Changing an antibody Fv against a bacterial UspA domain-containing protein

The target was a bacterial UspA domain-containing protein, or one domain of it: MKILVGYDGTNAAKEALNLVKMHAKSFGATVDIVTSMEKGTENERERIEQAERGLEWAKSLFEDDNLECNTHLLIRGLAPGEDLVQFAEENQVDEIVVGVKRRSKVGKLLMGSTAQFIILQASCPVVSVK

The starting design was this antibody Fv: VH: QVQLQESGPGLVKPSETLSLTCTVSGFSVRNSDLHWVRQAPGKGLEWLGVIKSSGRTYYNTPFTSRLTISVDTSKNQFSLKLSSVTAADTAVYYCAREDHNTFQHWGQGTLVTVSS VL: EIVLTQSPDFQSVTPKEKVTITCRASQSVNYQLHWYQQKPDQSPKLLIKHSLLLLSGIPSRFSGSGSGTDFTLTINSLEAEDAATYYCQQYISQPFTFGQGTKLEIK

The two are predicted to dock like this:
Amino acid sequence: MKILVGYDGTNAAKEALNLVKMHAKSFGATVDIVTSMEKGTENERERIEQAERGLEWAKSLFEDDNLECNTHLLIRGLAPGEDLVQFAEENQVDEIVVGVKRRSKVGKLLMGSTAQFIILQASCPVVSVK
Amino acid sequence: QVQLQESGPGLVKPSETLSLTCTVSGFSVRNSDLHWVRQAPGKGLEWLGVIKSSGRTYYNTPFTSRLTISVDTSKNQFSLKLSSVTAADTAVYYCAREDHNTFQHWGQGTLVTVSS
Amino acid sequence: EIVLTQSPDFQSVTPKEKVTITCRASQSVNYQLHWYQQKPDQSPKLLIKHSLLLLSGIPSRFSGSGSGTDFTLTINSLEAEDAATYYCQQYISQPFTFGQGTKLEIK
Repeated sequence: MKILVGYDGTNAAKEALNLVKMHAKSFGATVDIVTSMEKGTENERERIEQAERGLEWAKSLFEDDNLECNTHLLIRGLAPGEDLVQFAEENQVDEIVVGVKRRSKVGKLLMGSTAQFIILQASCPVVSVK
Repeated sequence: QVQLQESGPGLVKPSETLSLTCTVSGFSVRNSDLHWVRQAPGKGLEWLGVIKSSGRTYYNTPFTSRLTISVDTSKNQFSLKLSSVTAADTAVYYCAREDHNTFQHWGQGTLVTVSS
Repeated sequence: EIVLTQSPDFQSVTPKEKVTITCRASQSVNYQLHWYQQKPDQSPKLLIKHSLLLLSGIPSRFSGSGSGTDFTLTINSLEAEDAATYYCQQYISQPFTFGQGTKLEIK
């Protein structure tokens, strides 16, 4: 079993990592942690370095429990939602986990464009975490 | 230790099948994307293909009809078979583990000579 | 298939000099390009990932730059141990491809 988790450094993404850790322990699953960088910036050395440090930190959460975990920094010119869905198809991922934030002031749950795209377009189960 | 080591015959006759095994330690072949790369004497690196942790394979275009990459999880090994070899297939063959979209871990390489 | 063309193919260099190696891609690979060093009779060694980031343990005299189609590996003050062949490699799409290599020799 293979679990994909999207990581963007937000608290919601960190909570998603915690859930993925529990699922990986329970199912004996391998984990792919993916950061997709936004398109349109070729001179973002510091942003690339920060993304790499974030992925190293996220991977470290799985090393303490001896869980198999791979990290990926994707800079493919795709929007993050498209990038994660495509990655999931290329790697035959069994479950995608994404962090979502409540965005509506009127109490309705609204998802960011990335999470909404993944939920609607992924061909495997998607788990959202607040 | 993450380690990879190629093994197999150093000499293969033309038209026969080249068969190599990569024995790995420090990680499981089941959970890794595993590549073969070769280098003809005095030439550059040529990517041959990958077996993904899902079991799916992708081969470089010139090799799609001749190349098979497979995994033996019980032995923690993965292998390469290249059929119908010619002298042009004489090369050093490397196995490599993809980690973080990079090839940080390579085997030592093994020279395979295709000769009568 | 994405073709990577390196320049020069070969360079004889003096210690302490600055060396620049280029890699040109046939189409954009954004930042998804790596640099490898290969010494005689050794397997390739990763130096720089994502065009820009030096791996831990690699001397700071090495640096990478570029994005899109044009990439550069720089050795700021060449040392004798840097005599090797250098390869760029794209990883944006399969098949993964390498440049033809740039061989550096010490004068």

All structures and outcomes here were computed rather than measured. Binder residues are marked heavy or light, and all others belong to the target. Numbering is sequential along each chain.

In the starting model, the light chain lay against the target helix bearing R45, I48 and E52 and the stretch from L73 to R76. Target E52 formed a salt bridge with light K49 and hydrogen bonds with light H50 and heavy H100. The heavy chain's third loop also met target K59, T71 and H72, while its first two loops reached K2, T30, E68, N91 and Q92. This design was the first running best.

Mutant 1. Heavy S54K + light Y31D replaced a serine resting against target N91 and Q92 and a tyrosine covering target I48 and I75. In the model, the pair likely disfavored complex formation by a large margin, and it was dropped. No reliable binding geometry emerged. Aspartate would make a poor partner for two hydrophobic isoleucines, but the bulkier lysine may have shared the blame.

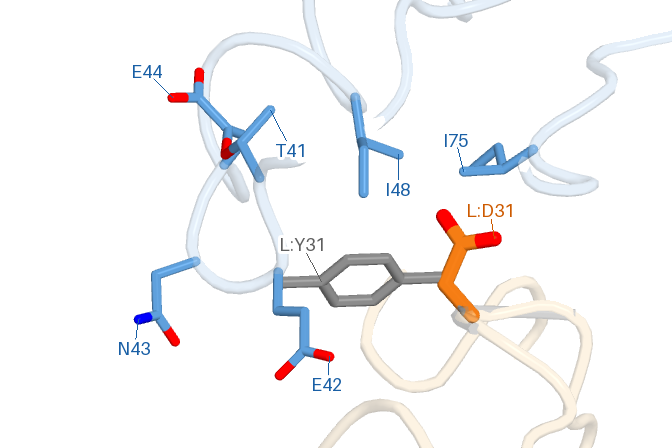
Light Y31D is overlaid on the earlier pose near target E44, I48 and I75, with the old side chain gray, the new one orange and target residues blue. In every panel, a dashed line is a polar contact in that particular model; the text counts only contacts that most of the models share.

Mutant 2. Heavy K52L + heavy S53E changed a lysine that grazed target E90 and N91 and a serine hydrogen-bonded to target K2. For predicted binding, the pair was very harmful and was discarded. The antibody could not be placed with confidence. Losing a positive charge near E90 may have mattered, though neither change was tested alone.

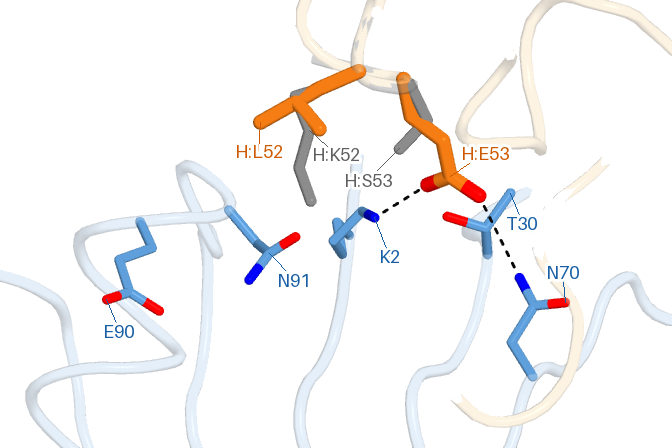
Heavy K52L and heavy S53E are shown with target K2, E90 and N91.

Mutant 3. Heavy S54D + light I92Y altered the serine beside target N91 and Q92 and an isoleucine lying against target R76. Computed binding showed a large decrease, so the running best stood. The pose was too uncertain to read, leaving open whether the new charge, the larger ring or both were responsible.

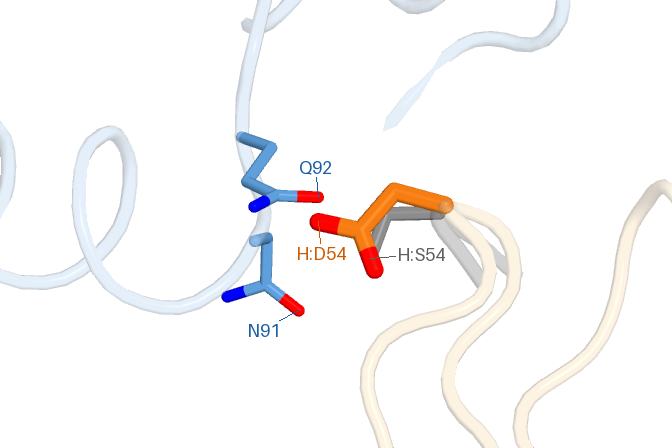
Heavy S54D is overlaid on the earlier pose beside target N91 and Q92.

Mutant 4. Heavy S53F put a ring in place of the serine bonded to target K2. The modelled hold was neither clearly tighter nor looser, and the change was not kept. The antibody shifted, bringing the phenylalanine against target E63, N66 and L67. Heavy D33 gained a salt bridge to target K59 and heavy K52 reached E68 and N70, while several original contacts disappeared. Gains and losses probably offset each other.

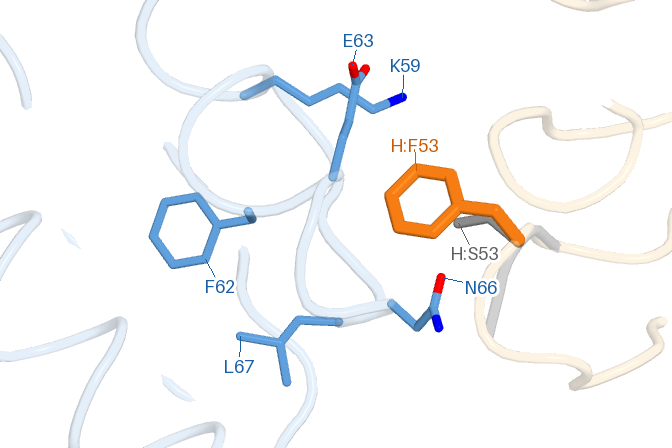
Heavy S53F is shown near target E63, N66 and L67, with the old binder overlaid on the new pose.

Mutant 5. Heavy D33S removed the charge from a residue that only brushed target N91. The prediction suggested that it compromised binding, and it was set aside. Serine found no lasting partner, and light I92 lost contact with target R76. The aspartate may have helped position nearby loops, since its own contact did not explain the drop.

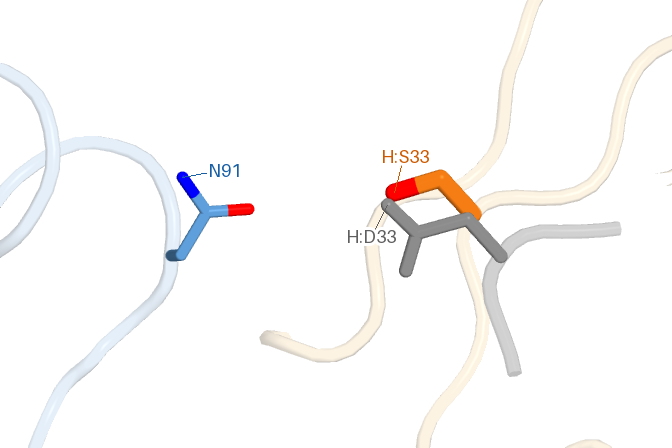
Heavy D33S is shown with target N91.

Mutant 6. Heavy D99E lengthened the acid that formed a salt bridge with target K59. In the model, it likely left complex formation about unchanged, and it was not carried forward. Glutamate made no persistent target contact, while heavy R56 settled against target Q92. Either the bridge contributed little, as is common for exposed charge pairs, or the new contact compensated.

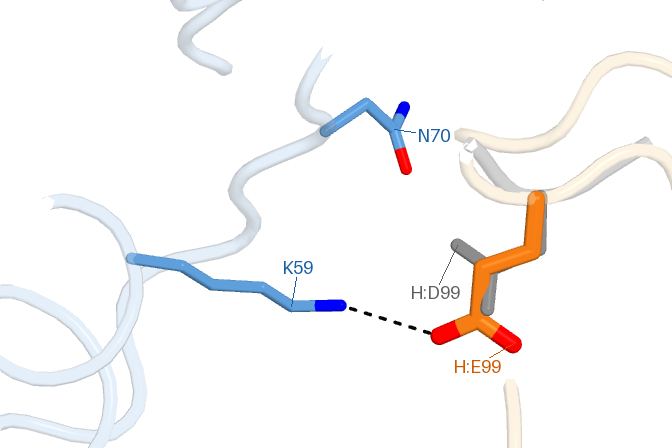
Heavy D99E is shown with target K59 and N70.

Mutant 7. Light N30I made the residue beside target I75 hydrophobic. For predicted binding, this was very harmful, and asparagine stayed. There was no dependable pose to inspect. A branched, nonpolar side chain may have fitted this loop position poorly, even with a hydrophobic neighbor across the interface.

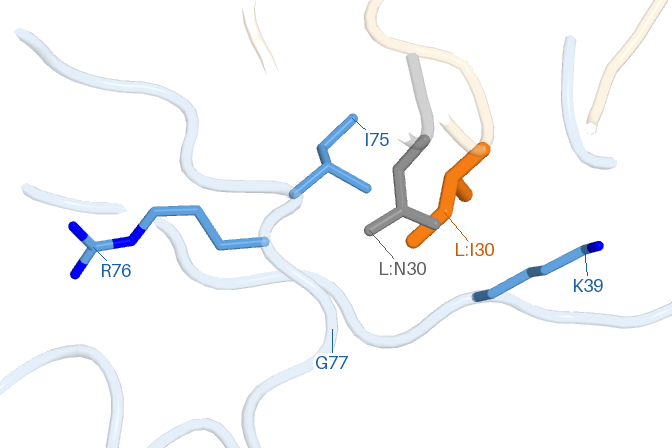
Light N30I is shown with target K39, I75, R76 and G77.

Mutant 8. Light N30Q + light L53Q extended that same asparagine and replaced a leucine lying across target I48, E49 and E52. Computed binding fell steeply, and both changes were dropped. The complex had no well-defined arrangement. A polar amide could have spoiled the leucine's packing on the helix, or the longer residue at light 30 could have crowded its site.

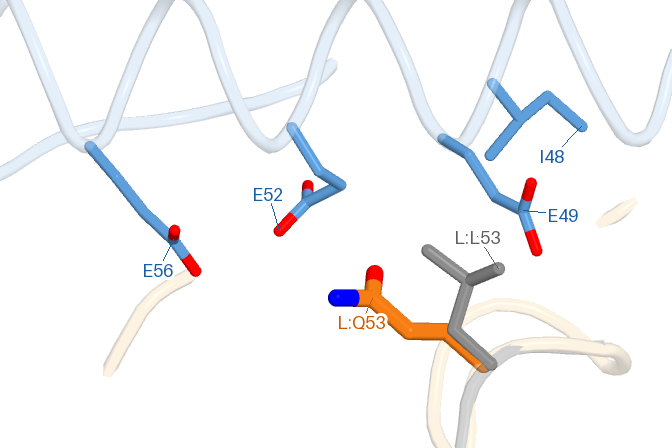
Light L53Q is overlaid on the earlier pose near target I48, E49 and E52.

Mutant 9. Heavy K52Q + light Q32I changed the lysine near target E90 and N91, along with a glutamine that touched target I75 and R76 and hydrogen-bonded to their backbone. The predicted hold became far looser, leaving the running best in place. New contacts could not be assigned. The lost charge was a possible cause, as in mutant 2, and so was isoleucine's branching close to the backbone.

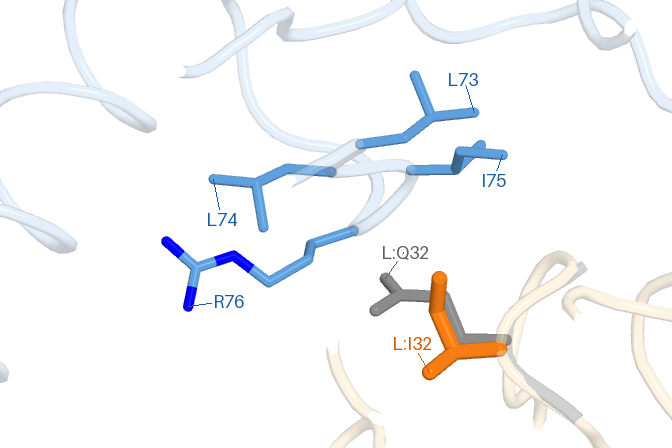
Light Q32I is overlaid on the earlier pose beside target L73, L74, I75 and R76.

Mutant 10. Heavy N101Y enlarged the residue resting on target H72. It appeared to compromise modelled binding severely and was rejected. The model offered no trustworthy placement, but there may have been too little room for a tyrosine ring against this strand.

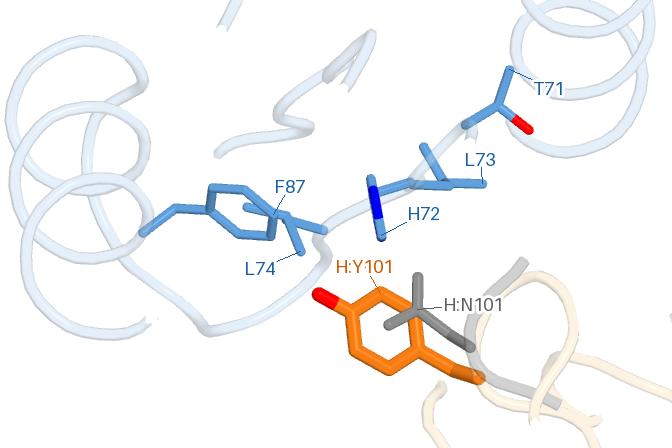
Heavy N101Y is shown with target H72, L74 and F87.

Mutant 11. Light N30S shortened the asparagine touching target I75. It was predicted to leave complex formation essentially unaffected and was not adopted. Serine hydrogen-bonded to the backbone of I75. Together with mutants 7 and 8, this suggested that the position suited small polar side chains.

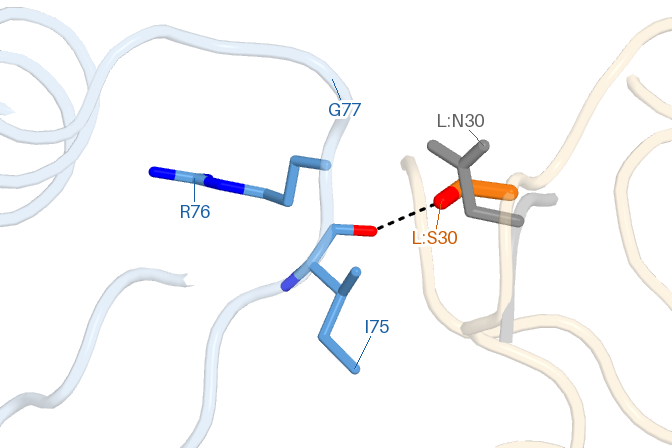
Light N30S is shown with target I75, R76 and G77.

Mutant 12. Heavy S28Y replaced a serine in glancing contact with target E68. For predicted binding, it was harmful, and serine was retained. Tyrosine still only skimmed E68, and heavy H100 lost its hydrogen bond to the backbone of target T71. Mutant 4 had lost that bond without a net penalty, so the contacts gave no firm explanation.

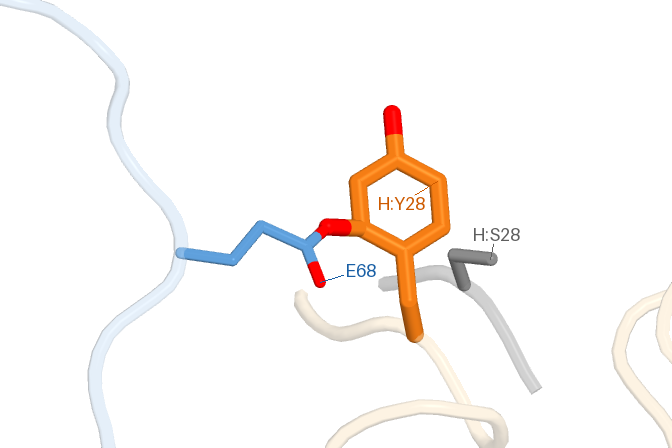
Heavy S28Y is shown with target E68.

Mutant 13. Heavy N31G removed a side chain that leaned on target T30 and E68. Computed binding increased, and this mutant became the running best. Glycine only lightly touched target K2 and T30, but other residues gained contacts. Heavy R30 hydrogen-bonded to the backbone of target G28, heavy N101 hydrogen-bonded to H72, and heavy R56 met Q92. Less bulk or more backbone freedom probably let the heavy chain settle more favorably.

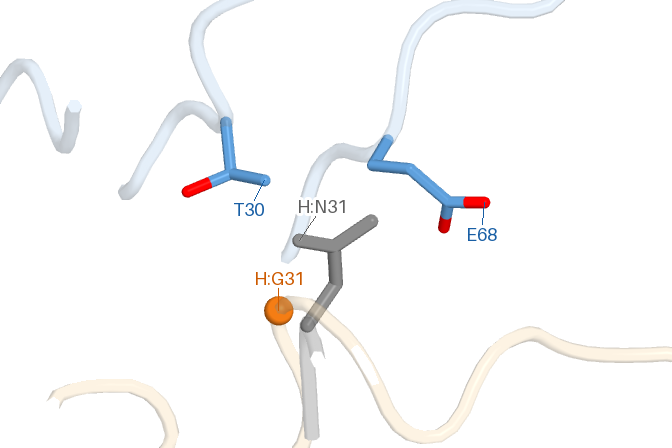
Heavy N31G is shown with target T30 and E68.

Mutant 14. Heavy H100N + light Q32M were added on top of heavy N31G. The histidine had packed against and hydrogen-bonded to target E52 and T71, with its backbone bonded to N70. The glutamine had touched target I75 and bonded to the backbone of I75 and R76. The predicted hold grew tighter, and both changes joined the running best. Heavy N100 kept a hydrogen bond to E52 and added one to the backbone of L73, while light M32 lay against L74 and I75. Light L52 gained contact with target E44, and heavy D99 lost its bridge to K59. A compact amide may have suited the strand's backbone, and flexible methionine the hydrophobic side chains, but neither change could be credited alone.

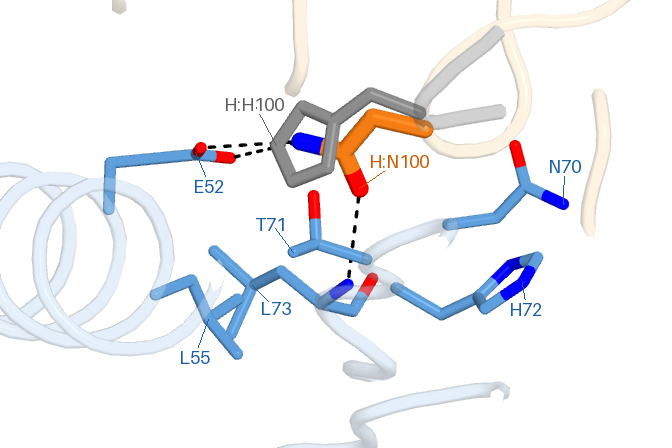
Heavy H100N is shown with target E52, N70, T71 and L73.

The best design overall carried heavy N31G + heavy H100N + light Q32M: VH: QVQLQESGPGLVKPSETLSLTCTVSGFSVRGSDLHWVRQAPGKGLEWLGVIKSSGRTYYNTPFTSRLTISVDTSKNQFSLKLSSVTAADTAVYYCAREDNNTFQHWGQGTLVTVSS VL: EIVLTQSPDFQSVTPKEKVTITCRASQSVNYMLHWYQQKPDQSPKLLIKHSLLLLSGIPSRFSGSGSGTDFTLTINSLEAEDAATYYCQQYISQPFTFGQGTKLEIK

It was predicted to bind far better than the start, with moderate confidence in its modelled interface.

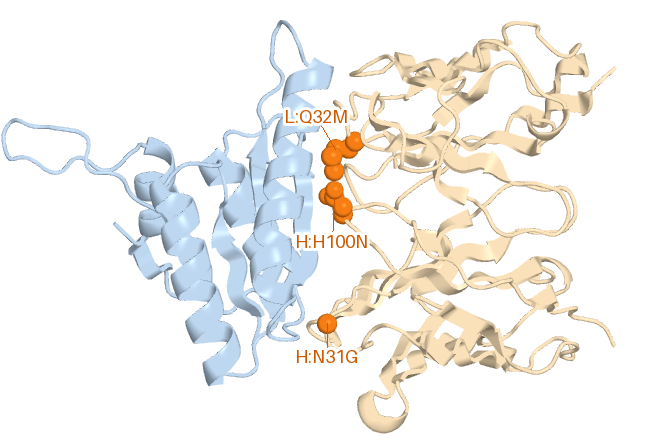
The whole final complex is shown with the target pale blue, the binder pale orange and the changed side chains as orange spheres.

For this target, the predictions favored polar partners around E52, supplied by light K49, light H50 and heavy N100. Beside them, hydrophobic or aromatic side chains at light Y31, M32 and L53 covered the patch formed by target I48, L74 and I75. Heavy K52, S53 and S54 supplied hydrogen bonds to target N91, K2 and Q92, respectively. These preferences rested largely on modelled contacts and paired changes.

Single changes gave more direct guidance, favoring glycine at heavy 31, aspartate over serine at heavy 33, a compact amide at heavy 101 and a small polar residue at light 30. The salt bridge to target K59 appeared dispensable. The predictions argued against tyrosine at heavy 28 or 101 and isoleucine at light 30. Less certainly, they also argued against removing the charge at heavy 52, adding one at heavy 54, or making light 31 or 53 more polar.